Substitutions in an antibody against a lobster putative methyltransferase

The surface this antibody covered was mostly helical, combining a glutamine-rich stretch, a few hydrophobic side chains and an acidic patch. It belonged to putative arginine N-methyltransferase 9-like 2 from Homarus americanus, and the sequence used may be one domain of that protein. All structures and outcomes here were computed, not measured.

Target sequence: MSGRPTAQGAINGKTKASLVTGSQVAQRHLQEFEWCQQRGDIGRSFSHLSLALCILPHLKTQYYTTYLEVFEDWIAKVEENNGFQESMTIFEVALNHYPDSPDLHHLLAKTLSR

Starting antibody Fv: VH: QVQLQESGPGLVKPSETLSLTCTVSGFPIPVYFLHWVRQAPGKGLEWLGVINGRGESYYNTPFTSRLTISVDTSKNQFSLKLSSVTAADTAVYYCARIRNAYFGHWGQGTLVTVSS VL: EIVLTQSPDFQSVTPKEKVTITCRASQSVSDNLHWYQQKPDQSPKLLIKHASTLDSGIPSRFSGSGSGTDFTLTINSLEAEDAATYYCQQSESLPRTFGQGTKLEIK

Computed backbone of the complex, before any changes:
């Protein structure tokens, strides 16, 4: 019969394992991002990078320029397919990661002026 | 902002090793592939090889025996060595960083002349 | 290895005219074909990515089309500054390959 773990031991062990597992999951997303960039998979590039930054928010400063490049490429692709509502959803995701980004606000203003 | 700059000797003697460095900034090296491309004077672009921030590389077939591409992430540097050079290796050498499969960022290029 | 063959190798063109450059791949590259412009003593500059997407800041007189094995770069109203060498490049597989180039000169 599996008993309930002790509150301290189970919580501490699970918390540390979760943090290591979260860091490992984020690193897998960054590796997938790298391969998506190499093969030109714009949509998966954006998804993997966004998930990595969600898991490890301290990387947001280091990855800001990378995020902007991926965002620009994906927004251009979405707008080619006449996806205004989809592009607005993608802007919401990006501004959730970088709410004070002058570059994102500039791009949003340009998109809205069309 | 992404920057790439090639550097190295502009003159190399035949049979010696051509050695170049690409110094990079403005992006996290561990998640990007960096490519080397060259162009002989008056000729087209020739792809040499690629490396990522973990040192995994792939070389174009004609160069597999002479080319070594490496990375030093602590110095933000990628390096190219081409051994046993001849006059046919005279070219402008570029480093280029991938962006969604295309070469979105190029260095300015450096001319290497192979001459006695 | 995927071979890219451009046509023509060279073209002397009149300003304001339409220019068409083709790139044929030896096997399918899907839409993983990109176009670069190179002026003398400069690095290549990206024009068109993924067959048809114009890069930011590139004039709208440039356009790209095609998929699979046959691709076209079009300059709809040539300007004097468009005199350059143009290259297609595939990213479908390693090794990456370039077309041999198309040099445009102004008449």

Antibody residues are marked HC for the heavy chain or LC for the light chain and numbered sequentially along each. Unmarked residues are the target's.

At the start, in CDR-H1, HC Pro28 rested on Tyr63, and HC Phe33 lay against Glu34, Trp35 and Gln38. In CDR-H3, HC Arg97 formed a salt bridge with Glu69, while HC Arg99 paired with Glu72 and Asp73. Each variant was built on and compared with the baseline, meaning the best design so far.

The first variant had tyrosine in place of HC Pro30, asparagine in place of HC Arg54 and glutamate in place of HC Ala101. Judged against the baseline, its predicted hold was far looser. HC Pro30 had grazed Glu34, HC Arg54 in CDR-H2 had formed a salt bridge with it, and HC Ala101 in CDR-H3 had touched Arg39 and shared a backbone hydrogen bond with Gln37. The variant could not be placed reliably, so the cause remained unclear.

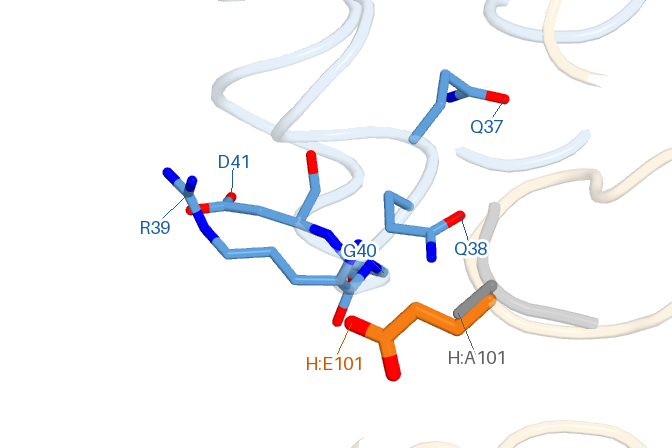
Glutamate in place of HC Ala101 is overlaid on the earlier pose near Gln37 and Arg39, with the old side chain gray, the new one orange and target residues blue. Only one of the repeated predictions is pictured each time, with dashes for its possible hydrogen bonds; the text goes by what most predictions agree on, which may be fewer bonds.

With serine in place of HC Pro28, predicted affinity decreased. The proline's packing against Tyr63 gave way to a hydrogen bond with Gln62. An exposed hydrogen bond competes with water, so it may have been poor compensation for a rigid, nonpolar ring.

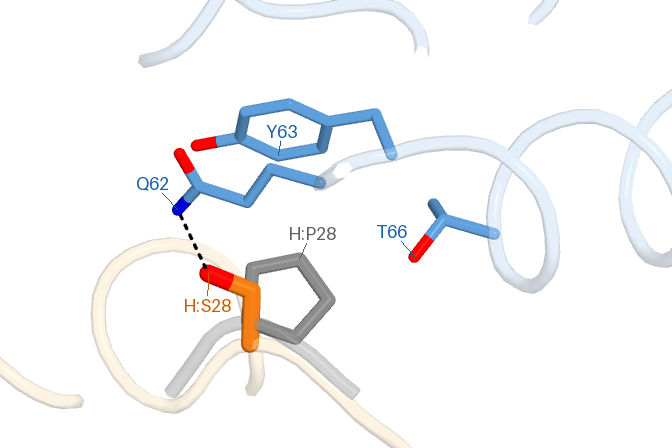
Serine in place of HC Pro28 is shown with Gln62, Tyr63 and Thr66.

Consider leucine in place of HC Pro28, valine in place of HC Ile98 and tyrosine in place of HC Asn100, which together greatly worsened modelled binding. Beforehand, the proline had met Tyr63, while in CDR-H3 the isoleucine had brushed Gln37 and Gln38. The asparagine had lain against Gly40 and Ile42, its backbone bonded to Gln37. No dependable pose emerged to show which change mattered.

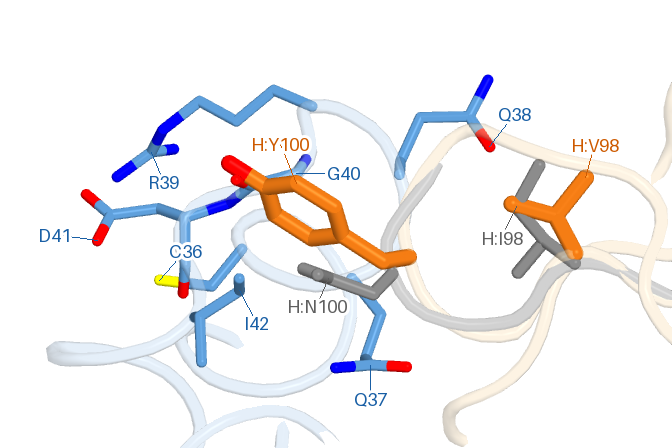
Tyrosine in place of HC Asn100 and valine in place of HC Ile98 are overlaid on the earlier pose near Gln37, Gln38, Gly40 and Ile42.

For serine in place of HC Gly53, the computed verdict was favorable. Glycine at this CDR-H2 position had scarcely reached Glu34, whereas serine hydrogen-bonded to it through both backbone and side chain. HC Phe27 also gained packing against Thr65. These gains apparently outweighed losing the HC Arg54 salt bridge and the hydrogen bonds from HC His105 to Glu69 and LC Thr53 to Glu80. This variant became the baseline.

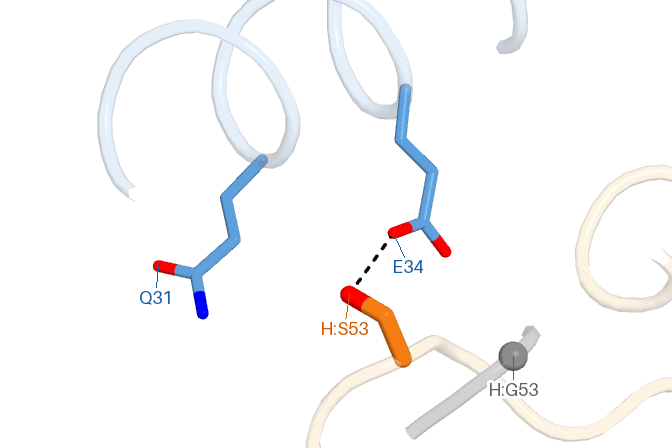
Serine in place of HC Gly53 is shown with Gln31 and Glu34, the old binder overlaid on the new pose.

Next came tyrosine in place of HC Phe27, and predicted binding held. Either ring at this CDR-H1 position lay against Thr65, and the added hydroxyl found no evident partner. The baseline kept phenylalanine.

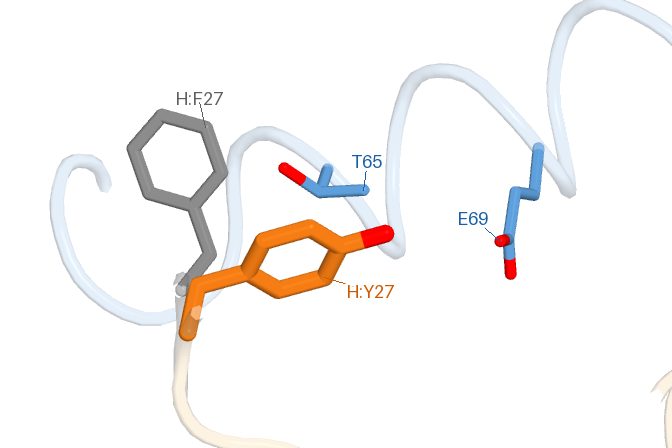
Tyrosine in place of HC Phe27 is shown with Thr65 and Glu69.

Combining phenylalanine in place of HC Tyr32, glutamate in place of HC Ser53 and proline in place of LC Lys49 was predicted to enhance affinity. Both aromatic residues only skimmed Glu34. The glutamate gave up serine's hydrogen bonds for a faint contact with Gln31, and the framework proline lost lysine's slight contact with Asp73.

Those local changes did not explain the gain, but the pose also shifted. HC Arg97 switched its salt bridge from Glu69 to Glu34, HC Phe33 settled against Trp35, HC Asn100 traded Gly40 for Asp73, and HC Phe27 left Thr65. The new seating may have helped, though no single substitution could be credited. All three were carried forward.

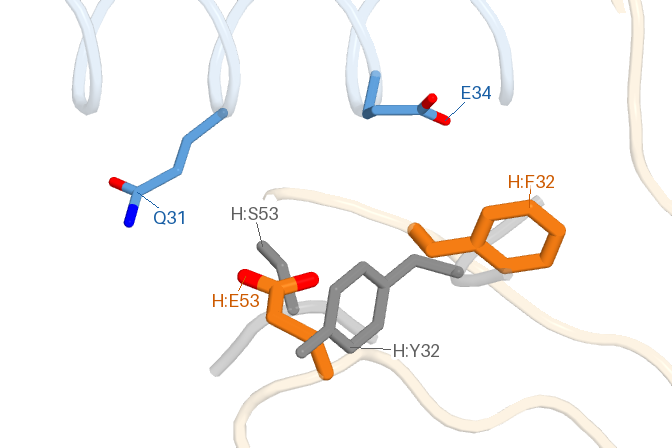
Phenylalanine in place of HC Tyr32 and glutamate in place of HC Ser53 are shown with Gln31 and Glu34.

With valine in place of HC Ile98, the modelled hold was neither firmer nor looser than the baseline's. Both branched side chains nestled against Gln38, suggesting that isoleucine's extra carbon was dispensable. The baseline was unchanged.

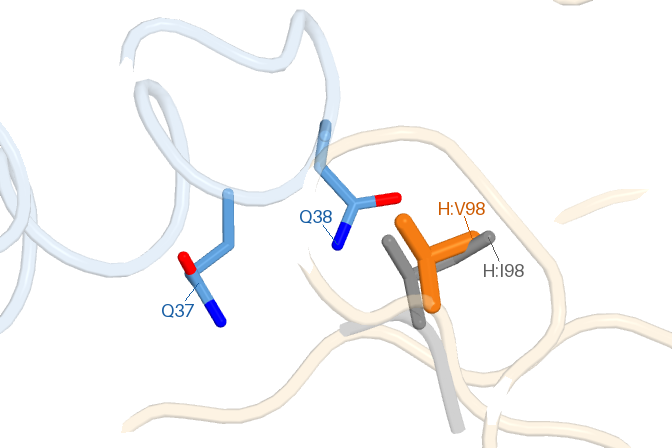
Valine in place of HC Ile98 is shown with Gln37 and Gln38.

With phenylalanine in place of HC Ile29, alanine in place of HC Val31 and lysine in place of HC Ala101, predicted affinity was maintained. In CDR-H1, phenylalanine lost a marginal contact with Tyr63, while alanine preserved the packing against Leu30 and Gln31. Lysine kept the backbone bond to Gln37 and reached Arg39 and Gly40, but LC Arg96 lost its hydrogen bond to the Gln38 backbone. Gains and losses may have cancelled, and the variant was not kept.

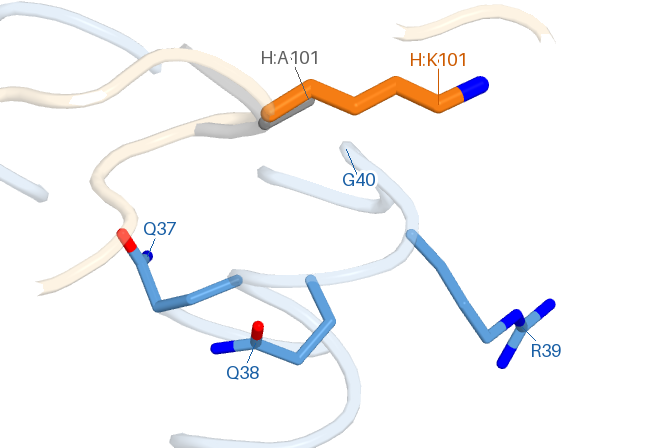
Lysine in place of HC Ala101 is shown with Gln37, Arg39 and Gly40.

Take glycine in place of both HC Val31 and HC Arg99, with tyrosine in place of LC Arg96, which sharply worsened computed binding. The valine's packing disappeared, as did the salt bridges from HC Arg99 to Glu69, Glu72 and Asp73 and the CDR-L3 bond to Gln38. The antibody adopted a different pose, with the glycines making only glancing contacts and the tyrosine bonded to Asn96. Removing the positive charge facing the acidic patch was a plausible cause, though it was not tested alone.

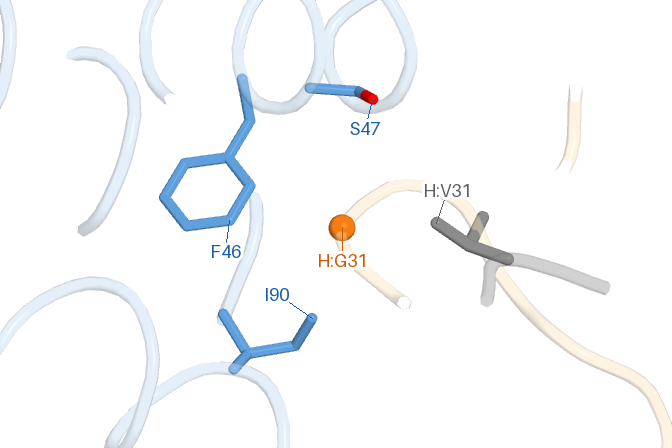
Glycine in place of HC Val31 is shown with Phe46, Ser47 and Ile90, the old binder overlaid on the new pose.

For glutamine in place of both HC Pro30 and HC Ile98, with asparagine in place of HC His35, the predicted verdict was strongly unfavorable. HC Gln30 found packing against Gln62, but Gln38 lost both the histidine's hydrogen bond and the isoleucine's close contact. In the shifted pose, HC Arg54 replaced HC Arg97 as the partner of Glu34, and HC Glu53 came near that same negative charge. Repulsion and a looser fit around Gln38 may both have contributed.

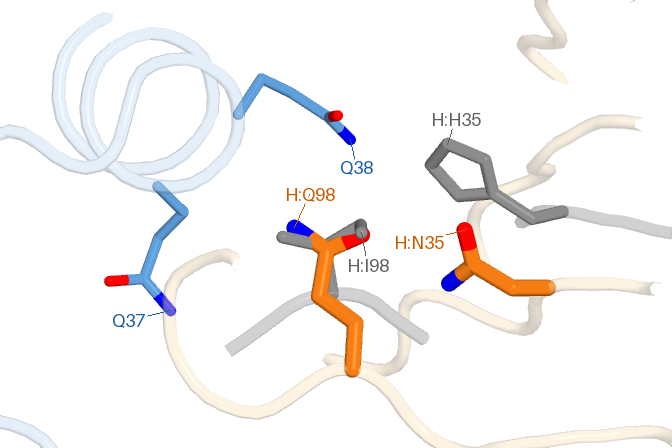
Glutamine in place of HC Ile98 and asparagine in place of HC His35 are shown with Gln37 and Gln38.

Another variant put glycine in place of HC Arg54, arginine in place of HC Tyr102 and tyrosine in place of HC His105, and modelled binding worsened. Glycine lost only a light touch on Gln31. In CDR-H3, arginine turned a weak contact with Asp73 into a salt bridge, and tyrosine preserved the hydrogen bond to Glu69. The contacts did not explain the decline, a reminder that a new salt bridge guarantees nothing.

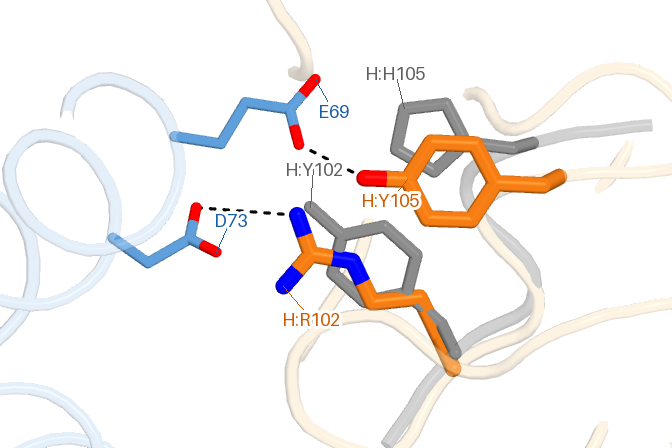
Tyrosine in place of HC His105 and arginine in place of HC Tyr102 are shown with Glu69 and Asp73.

Glycine in place of both HC Val31 and HC Arg99, with valine in place of HC Ile98, was predicted to reduce affinity greatly. The glycines removed side chains that had engaged Leu30, Gln31 and the acidic patch, and no trustworthy pose resulted. Since the valine substitution had been neutral alone, suspicion fell on the glycines.

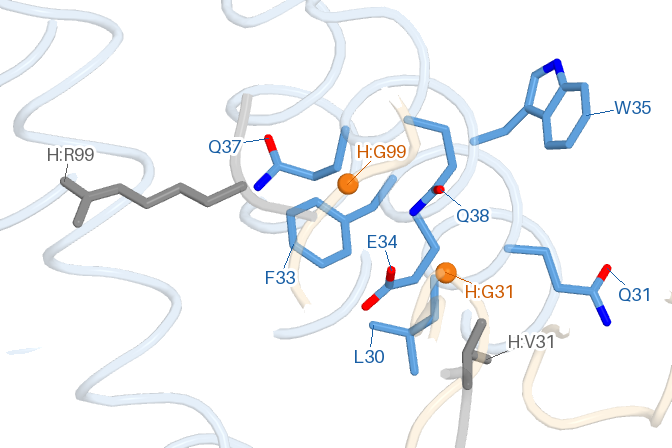
Glycine in place of both HC Arg99 and HC Val31 is overlaid on the earlier pose near Leu30, Gln31, Glu34 and Gln37.

With glycine in place of both HC Pro30 and HC Val31, and valine in place of HC Ile98, the computed hold was about as firm as the baseline's. HC Gly30 made a backbone hydrogen bond to Tyr63, while packing loosened at the other two sites. As the pose shifted, HC Asn52 engaged Glu34, HC Arg97 let go of it, and HC Phe32 met Thr66. Though not kept, this variant showed that HC Gly31 could be tolerated, pointing to the loss of HC Arg99 as the likelier problem in the preceding one.

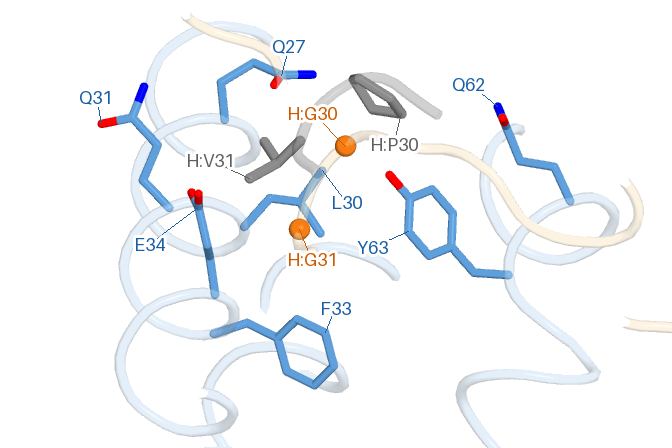
Glycine in place of both HC Val31 and HC Pro30 is shown with Gln27, Leu30, Gln31 and Tyr63.

With glycine in place of HC Ala101, predicted affinity decreased. The backbone bond to Gln37 survived, but the pose moved. HC Phe33 lost its packing against Trp35 and Gln38, HC Arg97 ceded Glu34 to HC Arg54, and HC Glu53 approached that acidic residue. Alanine restricts a backbone more than glycine does, so its methyl group may have helped keep CDR-H3 in shape.

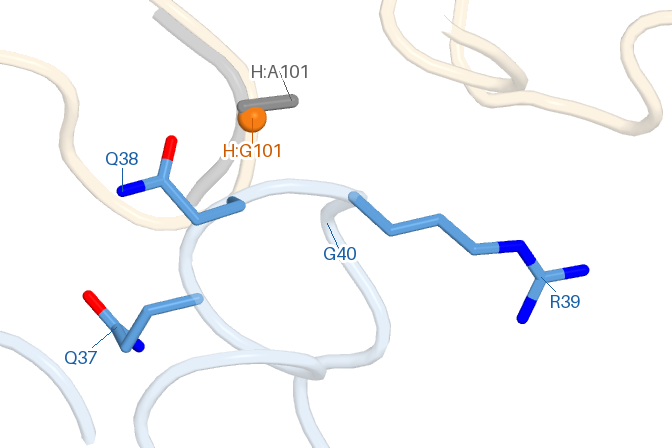
Glycine in place of HC Ala101 is shown with Gln37, Gln38, Arg39 and Gly40.

Consider serine in place of HC Pro30, alanine in place of HC Val31 and valine in place of HC Ile98, which together improved modelled binding. Where proline had only grazed Gln27, serine made a backbone hydrogen bond to it. Alanine still fitted against Leu30 and Gln31, and valine against Gln38. Both had appeared in neutral variants, so freeing the backbone from proline's ring was a reasonable explanation, but serine was never tested alone. All three entered the baseline.

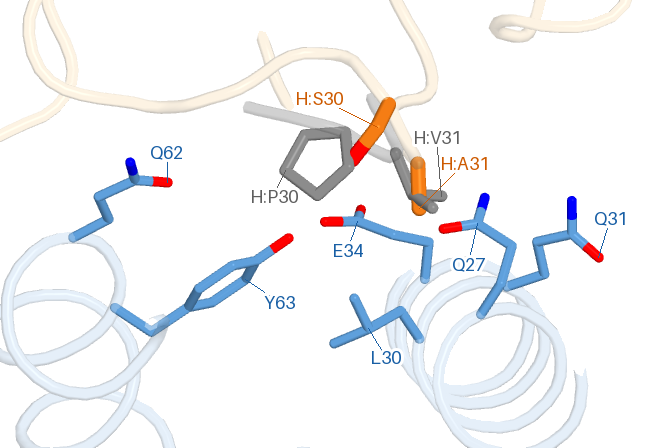
Alanine in place of HC Val31 and serine in place of HC Pro30 are shown with Gln27, Leu30 and Gln31.

For glutamate in place of both HC Gly26 and HC Arg97, with leucine in place of HC Pro28, the computed verdict was strongly unfavorable. The arginine's salt bridge to Glu34 and the proline's packing against Gln62 and Tyr63 vanished. In a different pose, leucine lay against Glu86 and neither glutamate held a steady contact. The added negative charge probably suited this acidic site poorly, although the effects could not be separated.

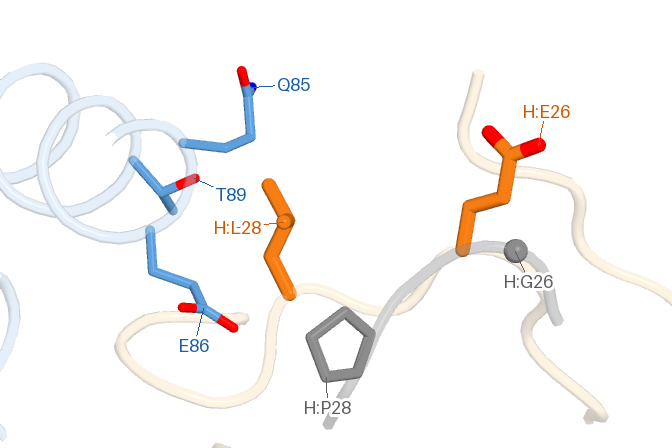
Leucine in place of HC Pro28 and glutamate in place of HC Gly26 are shown with Gln85, Glu86 and Thr89, the old binder overlaid on the new pose.

Another variant carried glutamine in place of both HC Pro28 and HC Arg54, with arginine in place of HC Ala101, and predicted binding worsened greatly. In the baseline, the proline had rested on Gln62 and Tyr63, the arginine had hydrogen-bonded to Gln31, and the alanine's backbone had bonded to Gln37. Without a reliable pose the cause stayed open, though replacing this proline had already been costly alone.

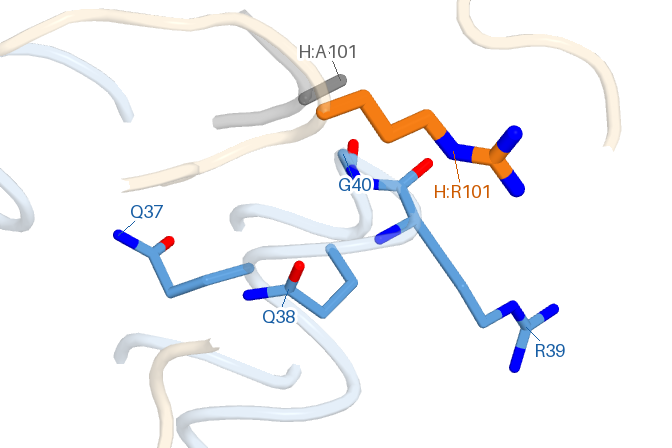
Arginine in place of HC Ala101 is overlaid on the earlier pose near Gln37, Gln38, Arg39 and Gly40.

The best design overall carried HC Ser30, HC Ala31, HC Phe32, HC Glu53, HC Val98 and LC Pro49. It was predicted to bind far better than the start, with a confidently modelled interface.

Final sequence: VH: QVQLQESGPGLVKPSETLSLTCTVSGFPISAFFLHWVRQAPGKGLEWLGVINERGESYYNTPFTSRLTISVDTSKNQFSLKLSSVTAADTAVYYCARVRNAYFGHWGQGTLVTVSS VL: EIVLTQSPDFQSVTPKEKVTITCRASQSVSDNLHWYQQKPDQSPKLLIPHASTLDSGIPSRFSGSGSGTDFTLTINSLEAEDAATYYCQQSESLPRTFGQGTKLEIK

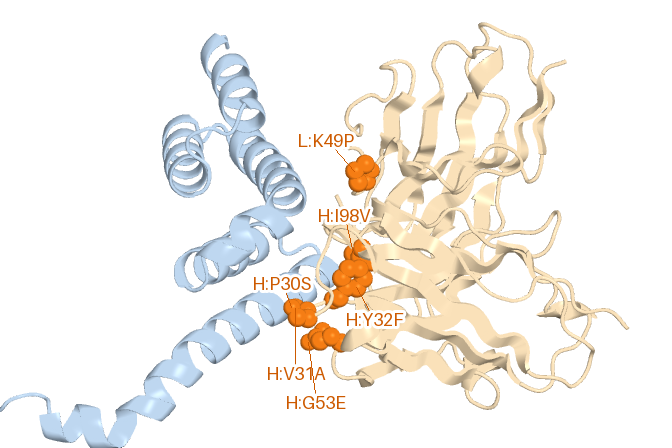
The whole final complex is shown with the target pale blue, the binder pale orange and the side chains that differ from the start as orange spheres.

The predictions favored positive side chains facing the target's acids, with HC Arg99 against Glu69, Glu72 and Asp73, and HC Arg97 against Glu34. Around Gln38, they favored an aromatic ring at HC Phe33, a branched nonpolar residue such as HC Val98, and hydrogen bonds from HC His35 and LC Arg96. CDR-H1 did best with HC Pro28 against Gln62 and Tyr63, and the small HC Ser30 and HC Ala31 beside Gln27, Leu30 and Gln31. Polar residues suited CDR-H2, where HC Glu53 and HC Arg54 ended up hydrogen-bonded to Gln31.

The clearest things to avoid, each predicted to weaken binding alone, were serine in place of HC Pro28 and glycine in place of HC Ala101. On the less direct evidence of combined substitutions, the predictions also favored keeping both CDR-H3 arginines, preserving the contacts around Gln38 and not crowding Glu34 with negative charge.